# Fitting a helical minibinder to a high-potential iron-sulfur protein

How can helices grip a surface built mostly from loops, where greasy side chains lie beside polar backbone groups? Covering the former releases water, but covering the latter has a cost unless they find new hydrogen-bond partners. This site on a high-potential iron-sulfur protein from Betaproteobacteria poses that problem for an 82-residue minibinder.

Target sequence: MHQAPRRHFICQLLAVGGMGAASLAGAQSSAPKVDEDSDQASALGYRHDSSKVDTKKYPQHQPVQHCANCSFFQGKKDDAWAGCAMFGRKQIAAPGWCLAWAKLPG

Starting binder: GSKEIDRAFRRFIRLALKFKKLRKKARKAKKLFKKAKKSPKLMQILFLKMINMFTILQKLDLEKAREMKEIAEEFFSLVLNQ

The binder's third and fourth helices face the target, covering its Phe72 and Met86 and reaching the loop around its Pro105. All structures and binding effects here are computed, and only experiments could confirm them. Mutations always refer to the binder, and each mutant is built on and compared with the running best, initially the starting design.

## Helix 3 and the target's loops

The mutant p.Gln58Lys ranks far worse. Binder Gln58 hydrogen-bonds to the backbone of target Lys103 and Leu104 and rests against target Pro105, whereas the lysine version yields no reliable binding pose. An amide can both donate and accept hydrogen bonds, so lysine, which only donates, may be a poor partner for this backbone.

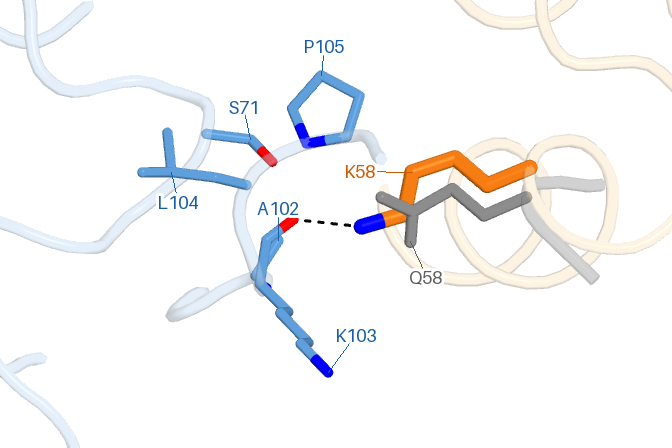
Here p.Gln58Lys appears beside target Lys103, Leu104 and Pro105, with the old side chain gray, the new one orange and target residues blue. Dashes in these pictures mark polar contacts in a single prediction; the text counts only contacts that most of the models share.

With p.Phe54Tyr, predicted affinity increases, making this the running best. The ring still lies against target Ser71, Phe72 and Ala102, and now hydrogen-bonds to that serine. The new bond plausibly outweighs two losses: the ring's contact with target Pro105, and the bond from binder Gln58 to target Leu104.

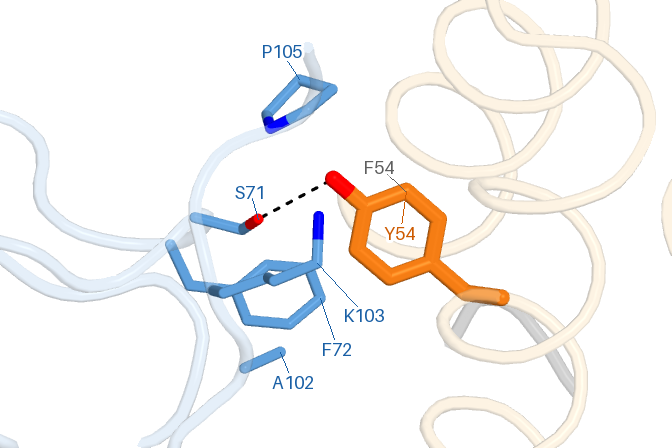
The mutation p.Phe54Tyr is shown among target Ser71, Phe72, Ala102 and Pro105.

## Along helix 4

The pair p.Leu62Phe/p.Asn81Glu is inferior by the score. Binder Leu62 touches target Pro105 and Gly106; phenylalanine keeps only the proline contact, which binder Arg66 loses. At the helix's other end, Asn81 grazes target Gly88 and Arg89, and glutamate grazes only the arginine. This mutant alone cannot separate the two effects.

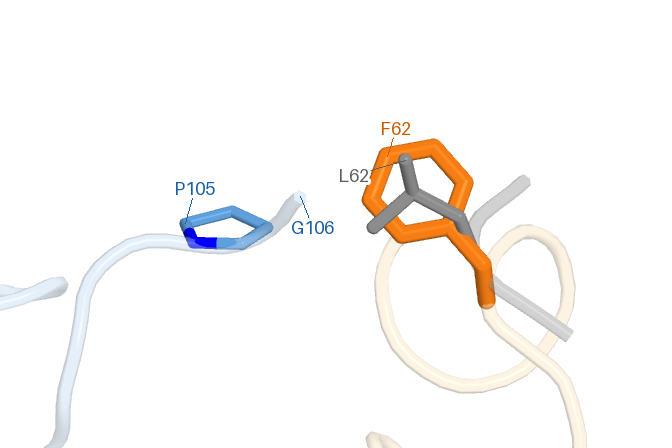
From this pair, p.Leu62Phe is drawn with target Pro105 and Gly106.

By the model, p.Glu73Tyr is far less likely to bind. Binder Glu73 lies against target Phe72, while tyrosine instead contacts target Gln74 and Ala85, hydrogen-bonding to the glutamine. The larger side chain may not fit beside the target's ring, and its new bond evidently does not compensate.

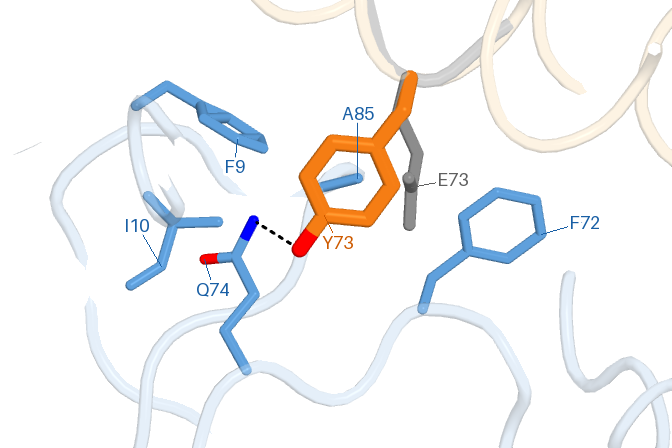
Target Phe72, Gln74 and Ala85 surround p.Glu73Tyr, with the old binder overlaid on the new pose.

Predicted affinity decreases sharply with p.Leu62Pro. Leucine's contacts with target Pro105 and Gly106 give way to no lasting contact. Binder Arg66 also leaves target Pro105, and binder Phe76 leaves target Phe72. Proline lacks the backbone hydrogen that helices use, so these wider losses suggest a disturbed helix 4.

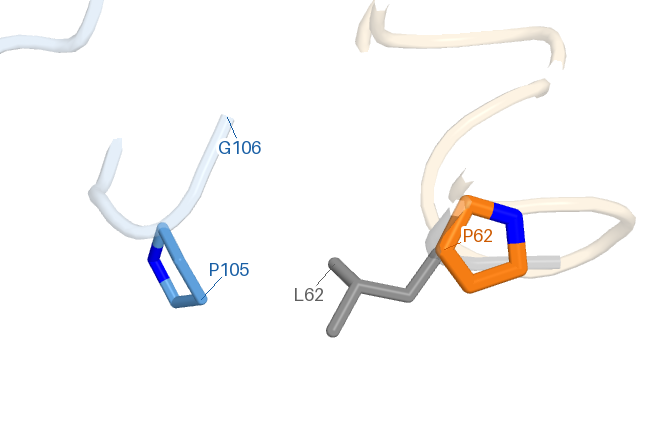
The mutation p.Leu62Pro is shown near target Pro105 and Gly106.

On its own, p.Asn81Glu ranks about the same and is not kept. Glancing contact with target Gly88 and Arg89 shrinks to the arginine alone, and the opposite charges bring no evident benefit. This points to phenylalanine at binder position 62 as the likely liability in the earlier pair.

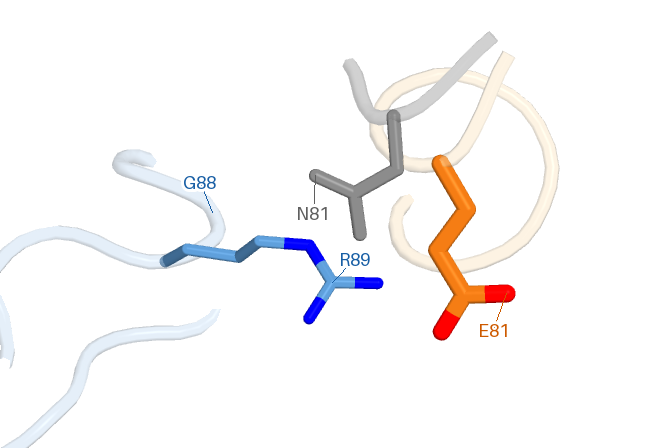
Target Gly88 and Arg89 are drawn beside p.Asn81Glu.

## Target Met86 and the span of helix 3

The mutant p.Phe47Met is superior by the score and becomes the running best, retaining Tyr54. Both side chains rest against target Met86, so the contacts do not explain the gain. Flexible methionine may simply settle there more comfortably than a rigid ring.

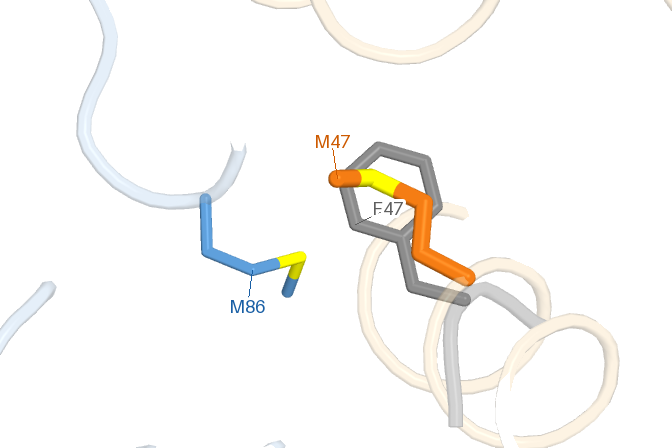
The mutation p.Phe47Met is shown with target Met86.

With p.Gln58Pro, the binder ranks far worse. Glutamine supplies a hydrogen bond to the backbone of target Lys103, while the proline mutant cannot be placed on the target with confidence. Proline may bend helix 3, though the similar result with lysine suggests that losing the amide also matters.

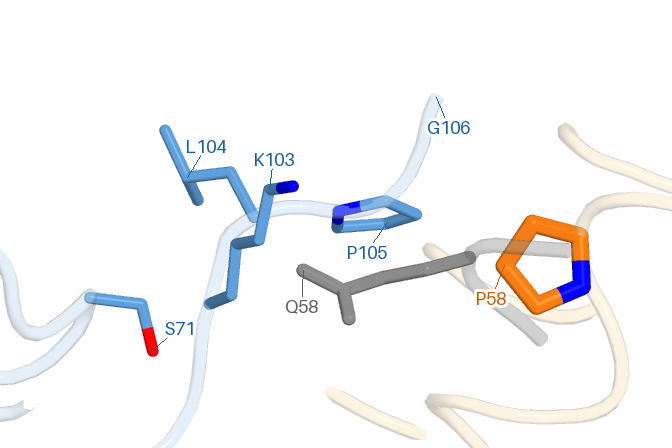
Target Lys103, Leu104 and Pro105 appear alongside p.Gln58Pro.

For p.Met47Glu/p.Phe76Val, predicted affinity decreases greatly. Glutamate scarcely reaches target Met86, where methionine sat. Binder Phe76 spans target Phe72, Ala85 and Met86, but valine reaches only the methionine, with which binder Leu80 loses contact. Adding charge and removing bulk probably both weaken this nonpolar cluster, although their shares are unknown.

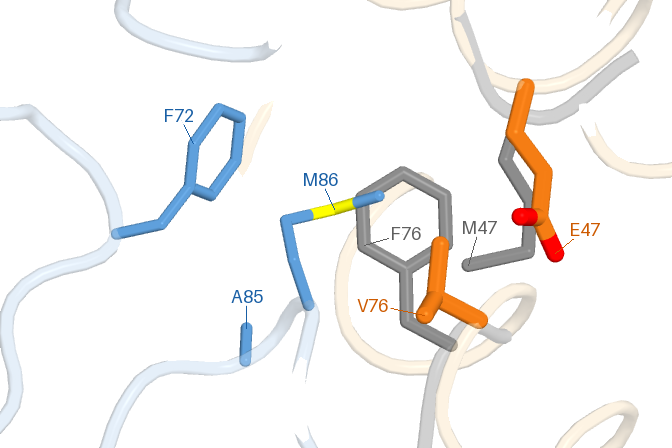
The pair p.Met47Glu/p.Phe76Val is drawn with target Phe72, Ala85 and Met86.

## Around target Ser71 and Phe72

Repeated in the binder carrying Met47, p.Glu73Tyr again ranks far worse. Tyrosine once more trades target Phe72 for target Ala85 and a hydrogen bond to target Gln74. Binder Lys69 picks up contact with the vacated ring, without rescuing the result.

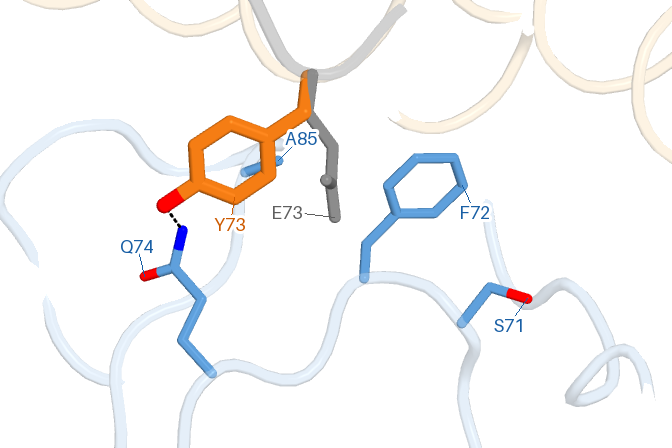
This view of p.Glu73Tyr includes target Ser71, Phe72, Gln74 and Ala85.

The combination p.Glu73Ser/p.Phe76Tyr is far inferior by the score. Where glutamate leans on target Phe72, serine only brushes that ring and target Ala85. Binder Tyr76 keeps phenylalanine's partners, and binder Lys69 gains target Phe72. Serine may be too short, or the tyrosine hydroxyl costly to bury; neither is tested alone.

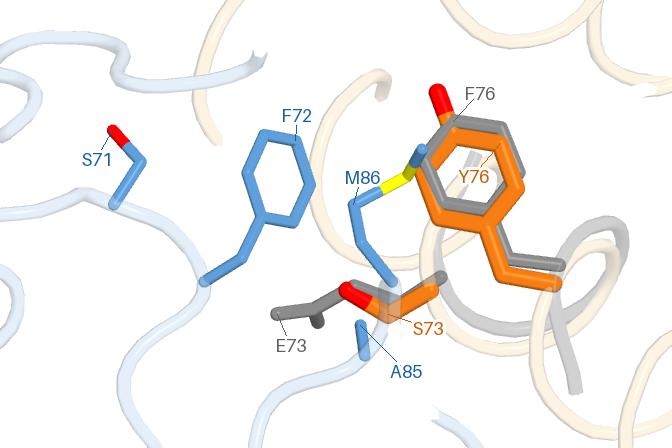
Target Phe72, Ala85 and Met86 are shown around p.Glu73Ser/p.Phe76Tyr.

Introducing p.Tyr54Pro makes binding far less likely, by the model. Tyrosine's hydrogen bond and its packing against target Ser71, Phe72 and Ala102 vanish, and proline touches target Leu104 instead. Binder Lys69 loses its bond to target Ser71, and contacts shift at binder positions 44, 58, 62 and 66. Removing the ring and straining the helix probably reseat the binder.

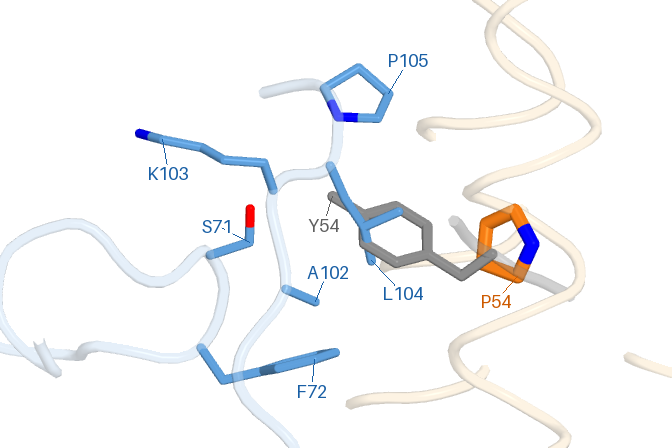
The mutation p.Tyr54Pro appears with target Ser71, Phe72, Ala102 and Leu104.

The mutant p.Glu73Met/p.Phe76Arg ranks far worse. Both original residues contact target Phe72, and their replacement leaves no trustworthy pose to inspect. Charged arginine in a nonpolar patch is a plausible cause, but methionine may contribute.

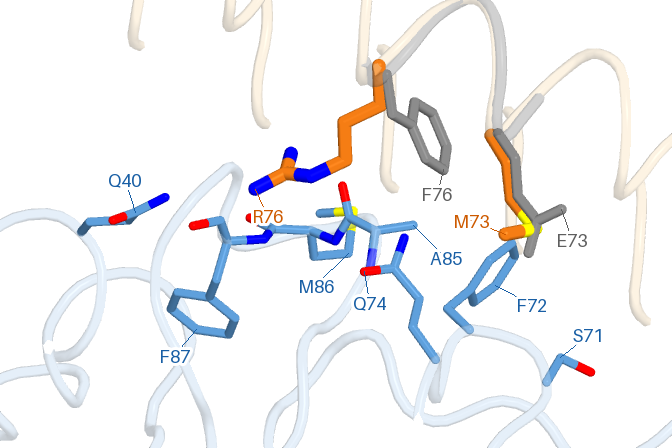
Laid onto the earlier design's pose, p.Glu73Met/p.Phe76Arg is shown with target Phe72, Ala85 and Met86.

## The core and its rim

Predicted affinity increases with p.Gln44Thr/p.Ile51Val, and both mutations join the running best. Binder Thr44 keeps glutamine's contact with target Leu44 and adds a hydrogen bond to target Gln40. Valine keeps isoleucine's contacts with target Phe72 and Ala100 but gives up target Met86. Binder Thr55 now meets target Ala102, while binder Arg66 leaves target Pro105. Smaller side chains may let helix 3 sit better, though neither mutation can be credited separately.

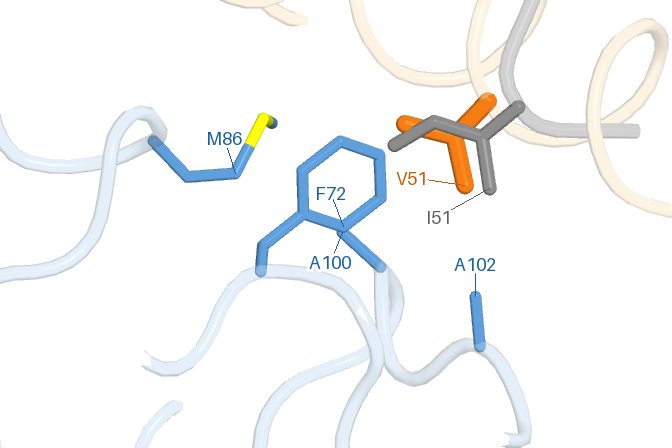
From this pair, p.Ile51Val is drawn with target Phe72, Met86, Ala100 and Ala102.

After p.Leu62Ile, the ranking is essentially unchanged, so leucine stays. Leucine by now only skims target Pro105, and isoleucine sits more firmly against it. Closer packing at this edge apparently adds little.

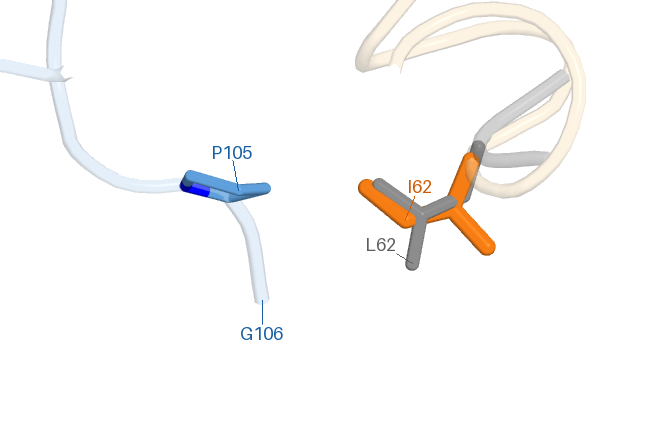
Target Pro105 and Gly106 are shown next to p.Leu62Ile.

The pair p.Phe76Thr/p.Asn81Thr ranks worse. Binder Thr76 hydrogen-bonds to the backbone of target Ala85 but loses the ring's packing across target Phe72, Ala85 and Met86. Binder Asn81, in the running best, hydrogen-bonds with target Arg89, whereas threonine merely touches it. Either loss could account for the decline.

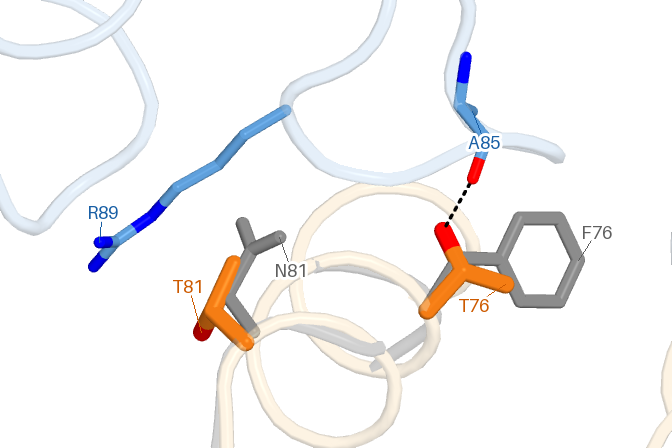
The pair p.Phe76Thr/p.Asn81Thr appears with target Ala85 and Arg89, the old binder overlaid on the new pose.

By the model, p.Glu73Asn is about as likely to bind, and it is not carried forward. Asparagine preserves glutamate's contact with target Phe72, although binder Asn81 loses its bond to the backbone of target Arg89. Negative charge therefore seems dispensable at binder position 73.

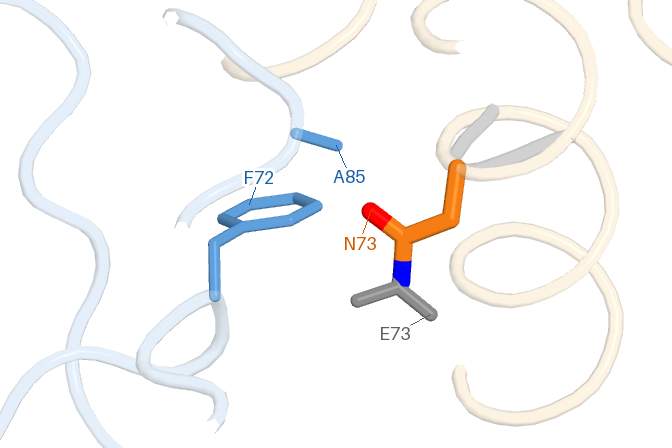
The mutation p.Glu73Asn is shown with target Phe72 and Ala85.

## The whole interface

The best design overall carries p.Gln44Thr/p.Phe47Met/p.Ile51Val/p.Phe54Tyr and ranks far better than the start, with a confidently predicted interface.

Final binder: GSKEIDRAFRRFIRLALKFKKLRKKARKAKKLFKKAKKSPKLMTILMLKMVNMYTILQKLDLEKAREMKEIAEEFFSLVLNQ

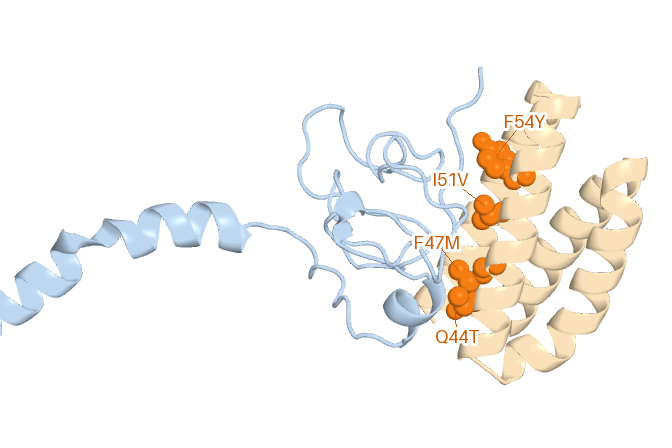
The final complex shows the target in pale blue and the binder in pale orange, with side chains that differ from the start as orange spheres.

The predictions favor a nonpolar center. Binder Met47, Val51, Phe76 and Leu80 together cover target Phe72 and Met86, while binder Leu48, never varied, lies against target Leu44, Leu99 and Ala100. Every replacement of binder Phe76 ranks lower, though always alongside another mutation.

Around that center, they favor well-placed polar groups on the binder: Tyr54 for packing and a hydrogen bond to target Ser71, and the Gln58 amide for the backbone of target Lys103. Binder Thr44, Lys69 and Asn81 add modelled bonds to target Gln40, Ser71 and Arg89, respectively. Binder position 73 accepts glutamate or asparagine against target Phe72, and position 62 accepts leucine or isoleucine.

In the binder, the predictions argue against proline in the contacting helices, lysine at 58, tyrosine at 73 and probably phenylalanine at 62. Less certainly, they disfavor charge at 47 or 76, and a new hydrogen bond that comes at the expense of packing against target Phe72.